# Mutations in a minibinder against a 2Fe-2S ferredoxin

The target is a 2Fe-2S ferredoxin from Bacteria candidate phyla.

Target sequence: MGQEDEAVWTRVCRADEVPANGMKAFAVGGTSVLIVHTGAEFVAFQAMCPHEAIPLEQGIHDGCLLTCLEHTWQFDLKTGAPVGEAEEGLTGYRLREEGGAIYVALE

Starting binder: QPLSEEEIFQKIKGKVYRMHKFLKKYENNPELAKLLIRKQFALIGRLYFPDDPDAFKKDPRIRKLILDVFKDLPKEIREEVEKQLQ

A model of the two together, with the target as the first chain:
Amino acid sequence: MGQEDEAVWTRVCRADEVPANGMKAFAVGGTSVLIVHTGAEFVAFQAMCPHEAIPLEQGIHDGCLLTCLEHTWQFDLKTGAPVGEAEEGLTGYRLREEGGAIYVALE
Amino acid sequence: QPLSEEEIFQKIKGKVYRMHKFLKKYENNPELAKLLIRKQFALIGRLYFPDDPDAFKKDPRIRKLILDVFKDLPKEIREEVEKQLQ
């Protein structure tokens, strides 16, 4: 007997609101979530840089690394792990794409 | 607390030095380097000069800082810096 995923999936946006190689923050469930299109897939993270309270959507990414503009801290887009000089990683959220919409599990 | 003019300059100076480090690391990826330049200059304007986001581009002290720090970058990247300062 297997276990099923019982996460609460919260709708964030349409998939086409985040074009390939783009990223955008959305207010959902009393918080803010960053949706990143890596060029290959969608991933979801906390919207604010863990170093300074600056929106990560103002930064840049190359499909592999997200770079915050404030202190150029970098984060791995597969895992949220800190890279180089970054001392903290990003909280990530599970994500699914269904029917042209993006859902995240905030818990 | 509002920042003084000197505090704003020191914040911009810090960003410019961090930009230089990034731009040197990615000098062989000029499209990413140019994107950083455009986004960082827009951020400086929004954060420190909200009533006139382009004001810093005309400030002689800030212009000198930017042009001096970035003078060792490849020509294509330096041209984007100059474009964004106009």

All structures and outcomes here are computed predictions, plausible but not checked by measurement.

## Step 1: Q10E + K15R

Making Q10E + K15R in the binder is predicted to improve binding, and this variant becomes the current lead. On helix 1, K15 forms a salt bridge with target E70, and R15 keeps it. Arginine's broad guanidinium group may pair better with the carboxylate. Position 10 has no stable target contact before or after, but its charge changes, so neither mutation can take the credit alone.

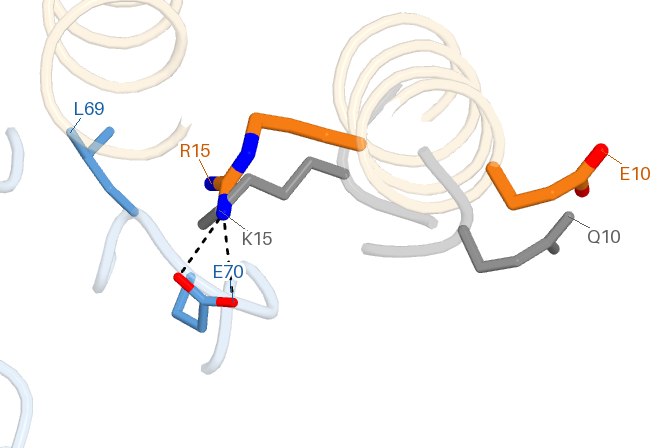
Q10E + K15R near target L69 and E70, with old side chains in gray, new ones in orange and target residues in blue. Dashes in these pictures mark polar contacts in a single prediction; the text counts only contacts that most of the models share.

## Step 2: R18H + K39F

R18H + K39F underperforms badly in silico and is dropped. In the current lead, R18 on helix 1 hydrogen-bonds to the backbone of target E70 and lies against target H71. K39 on helix 2 bonds to the backbone of target G59 and touches target L69. The variant cannot be placed reliably on the target, perhaps because neither ring reproduces the reach of a long, flexible hydrogen-bond donor.

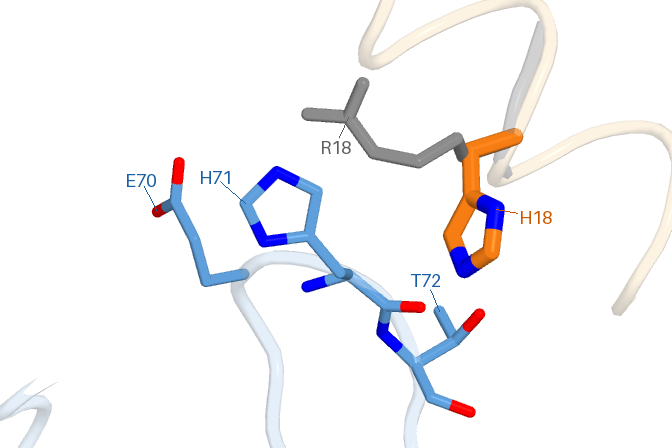
R18H laid onto the current lead's pose, beside target E70, H71 and T72.

## Step 3: R15A + R18K

R15A + R18K is expected to hurt greatly, so the current lead stays. Alanine cannot make the salt bridge from position 15 to target E70. Lysine preserves the charge at 18 but lacks the flat guanidinium that may suit the target's E70 backbone and H71. These are inferences from the old contacts, since the variant has no dependable binding geometry.

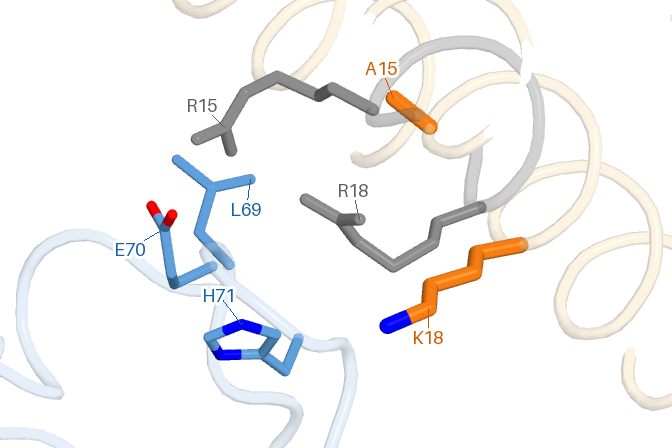
R15A + R18K with target L69, E70 and H71.

## Step 4: R18A + L32N

The pair R18A + L32N is predicted to impair binding severely and is not kept. Alanine removes the side chain that meets target E70 and H71. On helix 2, L32 rests against target I60 and D62, and polar asparagine is probably a poor partner for the isoleucine. No clear bound arrangement emerges. R18 looks important, although each replacement comes with another mutation.

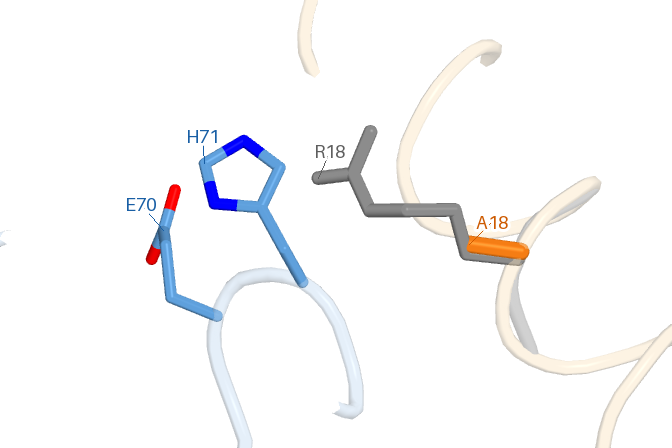
R18A overlaid on the current lead's pose, near target E70 and H71.

## Step 5: L32H + Q40M

With L32H + Q40M, the design underperforms the current lead by a wide margin in silico and is set aside. Q40 on helix 2 touches target L69 and hydrogen-bonds to its backbone, a bond methionine is ill equipped to replace. Histidine also puts a polar ring at the position facing target I60. Either could matter, and the variant's placement is too uncertain to tell.

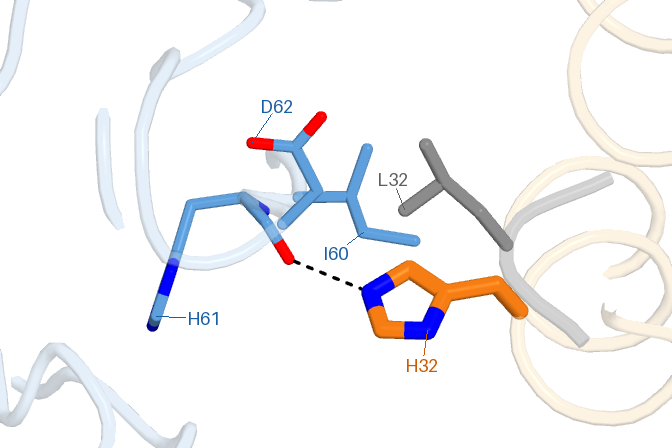
L32H beside target I60, H61 and D62.

## Step 6: Y26M + L32F

Y26M + L32F is expected to hurt and is not carried forward. Y26 on helix 1 hydrogen-bonds to target Q74, whereas M26 makes no lasting contact. F32 keeps target I60 and D62 and also reaches target H61. Elsewhere, binder F22 leaves target I60, and binder K25 and K39 lose their hydrogen bonds to target Q74 and G59, respectively. The ring's extra contact apparently does not repay these losses.

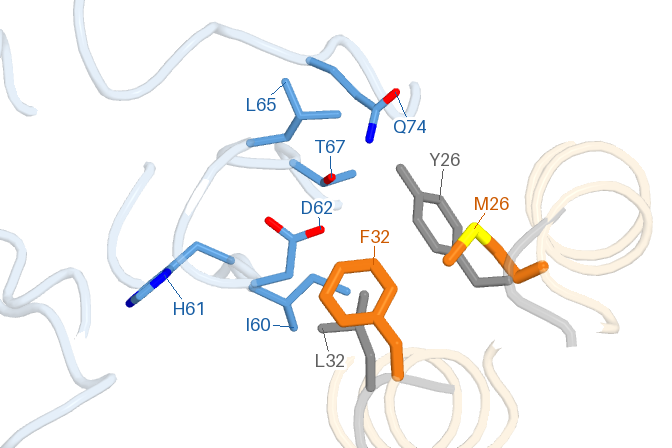
Y26M + L32F among target I60, H61, D62, L65, T67 and Q74.

## Step 7: L36M + Q40H

In silico, L36M + Q40H underperforms, leaving the current lead in place. L36 on helix 2 touches target I60, and the longer methionine extends to target L69 as well. H40 still lies against target L69 but lacks glutamine's hydrogen bond to its backbone. Losing that bond may outweigh the added nonpolar contact.

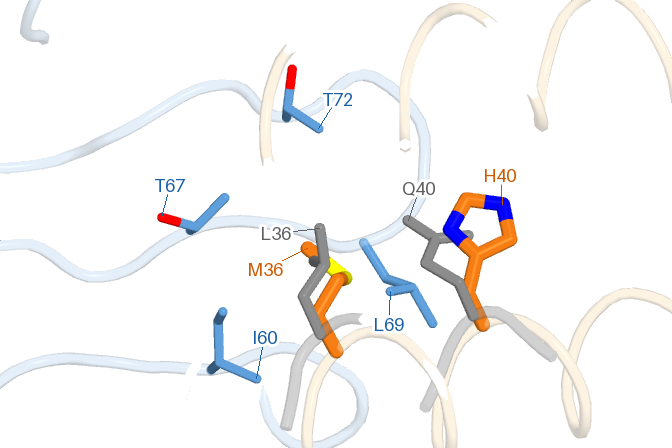
L36M + Q40H with target I60, T67, L69 and T72.

## Step 8: R15N + K39R

R15N + K39R is predicted to impair binding sharply and is discarded. Asparagine is short and neutral, so it cannot preserve the salt bridge to target E70. Arginine retains the charge at 39 but brings a bulkier tip to the site by target G59 and L69. The model gives no trustworthy complex from which to read new contacts.

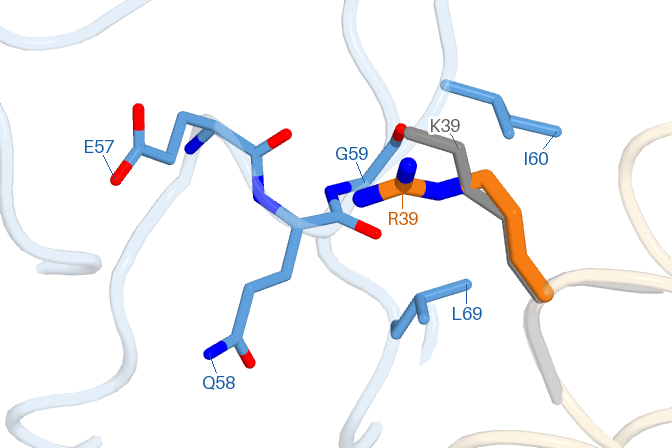
K39R superimposed on the current lead's pose, with target E57, Q58, G59, I60 and L69.

## Step 9: F22L + K39V

Combining F22L + K39V is expected to hurt substantially, and neither mutation is kept. F22 on helix 1 covers target I60 and T67, and leucine offers less surface for that job. Valine at 39 is much shorter than lysine, and its side chain cannot hydrogen-bond to target G59. Trimming both helices at once may explain why the variant finds no well-defined position.

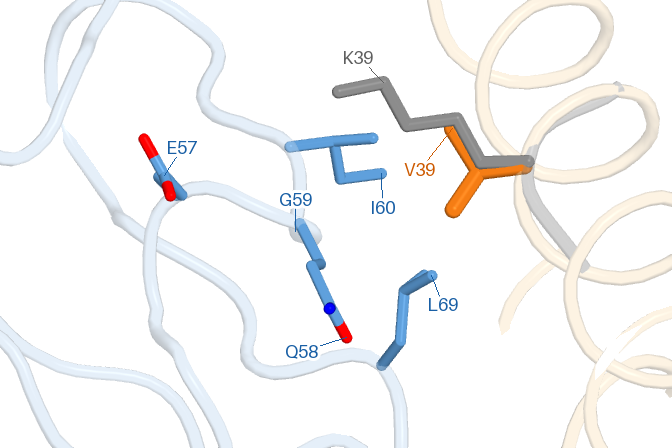
K39V laid onto the current lead's pose, near target E57, Q58, G59, I60 and L69.

## Step 10: P2E + L32F

P2E + L32F underperforms in silico, so the current lead is unchanged. Position 2 sits in a loop and has no persistent target contact in either form. F32 again adds target H61 to its neighbors, and binder R15 gains a hydrogen bond to the backbone of target L69. Binder K39 loses its bond to target G59, as in step 6, suggesting that a ring at 32 shifts how helix 2 sits.

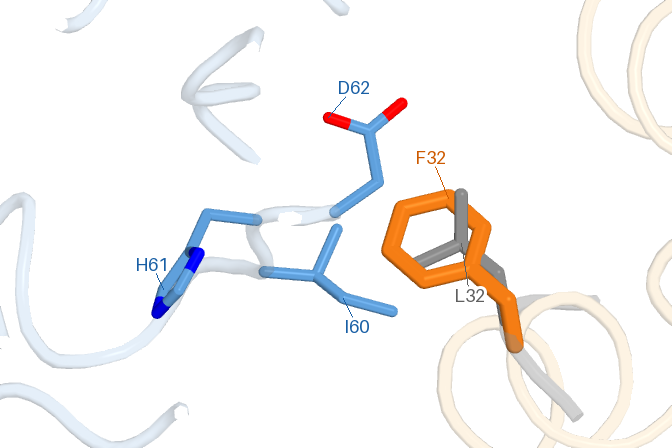
L32F next to target I60, H61 and D62.

## Step 11: Q1N + L36F

Q1N + L36F is predicted to improve binding greatly and becomes the current lead. Where L36 touches only target I60, F36 spans target I60, L69 and T72. A broad aromatic ring seems well suited to this largely nonpolar patch. Position 1, in the terminal loop, makes no stable contact before or after, so F36 is the likelier cause, though it is not tested alone.

Binder R15 also gains the bond to the target's L69 backbone, while K39 loses its bond to target G59. The same exchange accompanies the opposite outcome in step 10, so it is unlikely to explain the gain.

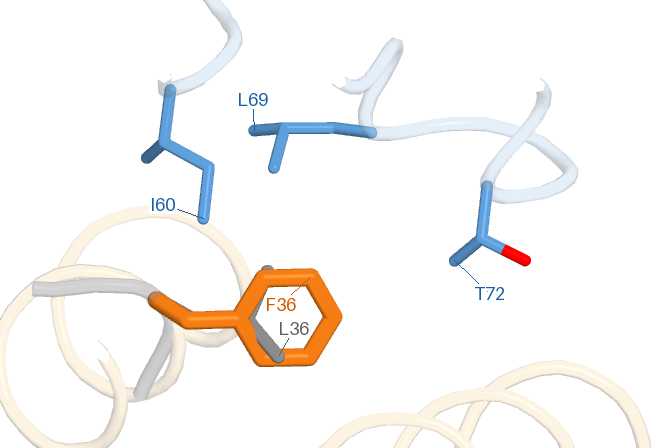
L36F with target I60, L69 and T72.

## Step 12: Y26K + L35W

Against the new lead, Y26K + L35W underperforms heavily in silico and is dropped. It removes the tyrosine that hydrogen-bonds to target Q74 and replaces L35, which meets target I60 from helix 2, with a much larger residue. Crowding by tryptophan is plausible, but the variant's orientation is too uncertain to confirm it.

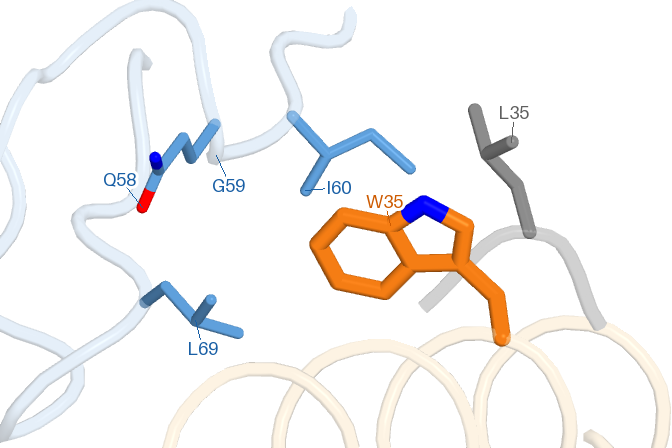
L35W near target Q58, G59, I60 and L69.

## Step 13: L32R + K39R

L32R + K39R is expected to hurt severely, and the current lead stands. L32 lies against target I60 and D62, while K39 runs along target G59, I60 and L69. Arginine at 32 could in principle pair with target D62, but no convincing complex forms in the model. Large charged groups may be hard to accommodate around target I60.

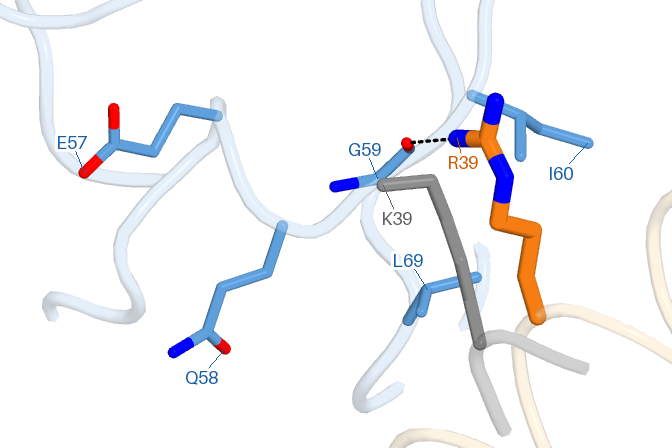
K39R with target E57, Q58, G59, I60 and L69.

## Step 14: L32F + Q40E

The combination L32F + Q40E is predicted to impair binding strongly and is not adopted. F32 once more touches target I60, H61 and D62. E40 stays against target L69 but loses the backbone hydrogen bond, probably because a carboxylate cannot donate one as glutamine's amide does. Binder R15 and F22 gain packing with target E70 and T72, respectively, so added contacts alone do not ensure a better prediction.

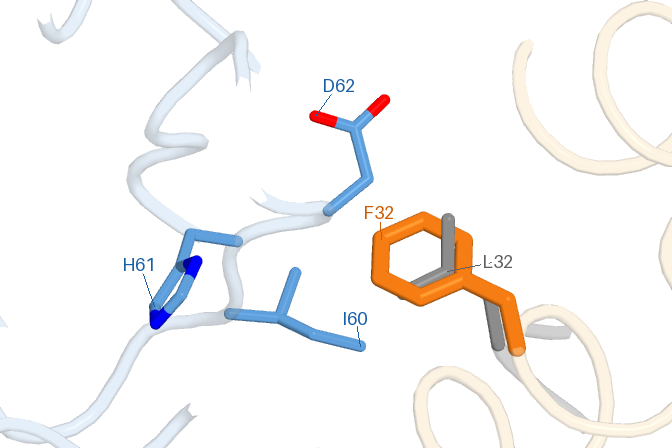
L32F alongside target I60, H61 and D62.

## Step 15: L32I + F70L

L32I + F70L outperforms the current lead in silico and replaces it. I32 keeps leucine's contacts with target I60 and D62, and binder Y26 now rests against target D62 and hydrogen-bonds to it. Isoleucine's different branching may let the tyrosine settle closer. Binder position 70, on helix 4, has no consistent target contact either way, but it could act through the binder's fold, so the contributions cannot be separated.

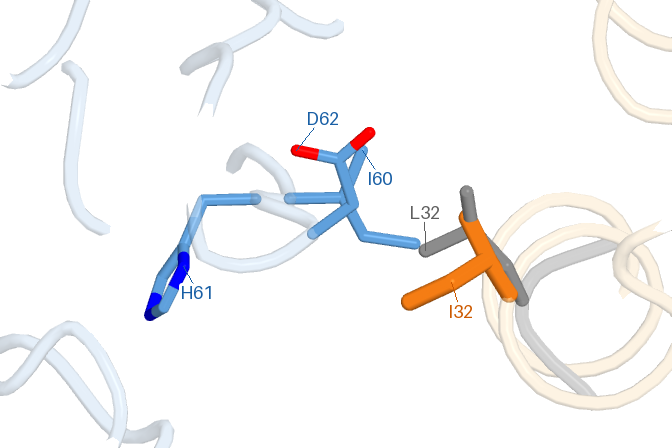
L32I with target I60, H61 and D62.

## Step 16: I32V + K39R

I32V + K39R is expected to hurt and is left behind. The smaller valine retains target D62 but no longer reaches target I60. R39 still touches target L69 and trades lysine's packing against target G59 for a backbone hydrogen bond. That bond seems insufficient to offset the lost hydrophobic contact, or arginine may carry a cost of its own.

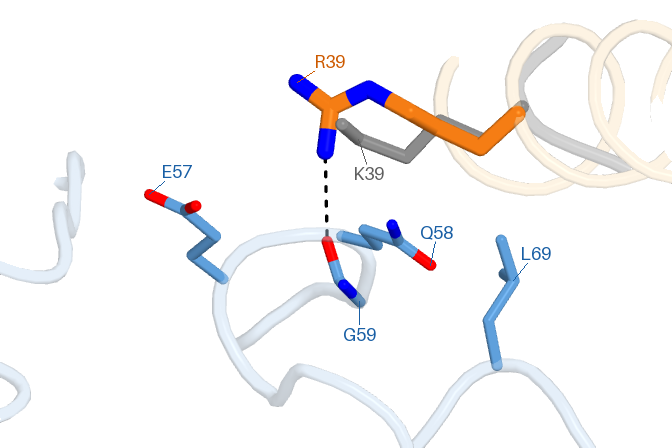
K39R beside target E57, Q58, G59 and L69.

## Step 17: L35W + K39W

Introducing L35W + K39W is predicted to impair binding drastically, so the current lead is retained. L35 meets target I60, and K39 lies along target G59 and L69. Tryptophans on successive turns of helix 2 may be too bulky for this surface, although the model cannot position the variant well enough to show a clash.

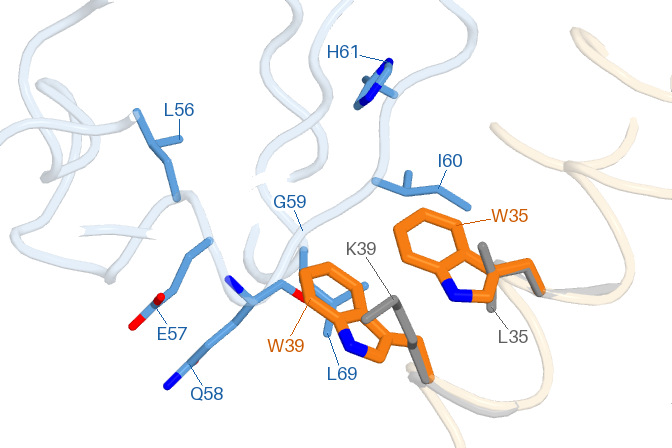
L35W + K39W overlaid on the current lead's pose, with target L56 through H61 and L69.

## Step 18: I32K + L35Y

I32K + L35Y underperforms by a large margin in silico and is not kept. K32 maintains contact with target I60 and D62 and adds a salt bridge to the latter, while Y35 still touches target I60. Binder R18 gains a salt bridge to target E70, and F22 reaches target T72. However, Y26 loses both its packing and its hydrogen bond with target D62, perhaps displaced by the lysine. The contacts do not readily explain so large a decline.

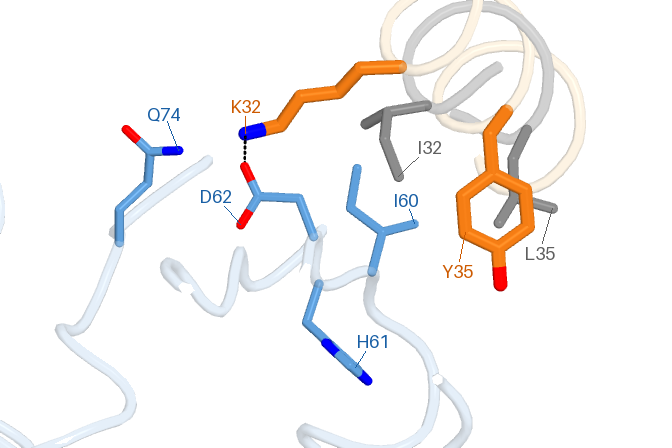
I32K + L35Y with target I60, H61, D62 and Q74.

## The resulting design

The best design is the lead from step 15, carrying Q1N + Q10E + K15R + L32I + L36F + F70L. It far outperforms the starting binder in silico, and its interface is modelled with confidence.

Final binder: NPLSEEEIFEKIKGRVYRMHKFLKKYENNPEIAKLFIRKQFALIGRLYFPDDPDAFKKDPRIRKLILDVLKDLPKEIREEVEKQLQ

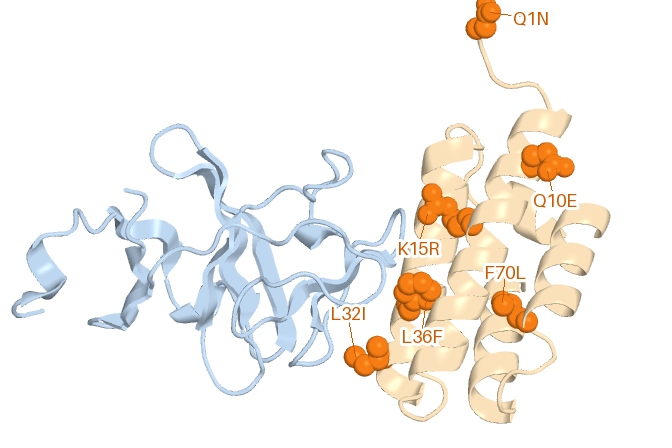
The whole final complex, with the target in pale blue, the binder in pale orange and side chains that differ from the start as orange spheres.

## What this target wants from a binder

The predictions favor a hydrophobic center on helix 2, facing target I60 and L69. Phenylalanine at binder position 36 spans both and reaches target T72. Around it sit medium-sized aliphatic residues: I32 and L35 against target I60, and L43 against target L69. Glutamine is favored at 40, where it bonds to the target's L69 backbone. Lysine is favored at 39, apparently for its fit along target G59 and L69, since its hydrogen bond is absent from the final design.

On helix 1, the favored contacts are mostly polar. R15 and K21 form salt bridges with target E70 and E85, respectively, and R18 engages the target's E70 backbone and H71. K25 and Y26 hydrogen-bond to target Q74, Y26 also bonds to target D62, and aromatic F22 covers target T67. Binder K21, K25 and L43 are never varied, so their roles rest on modelled contacts alone.

The predictions disfavor variants that shorten R15 to a neutral residue, replace R18, F22, Y26, K39 or Q40, or put large aromatics at 35. At 32, they disfavor rings, polar or charged side chains, and the smaller valine. Because every step pairs mutations, these preferences are inferred from combinations and remain unproven for any single position.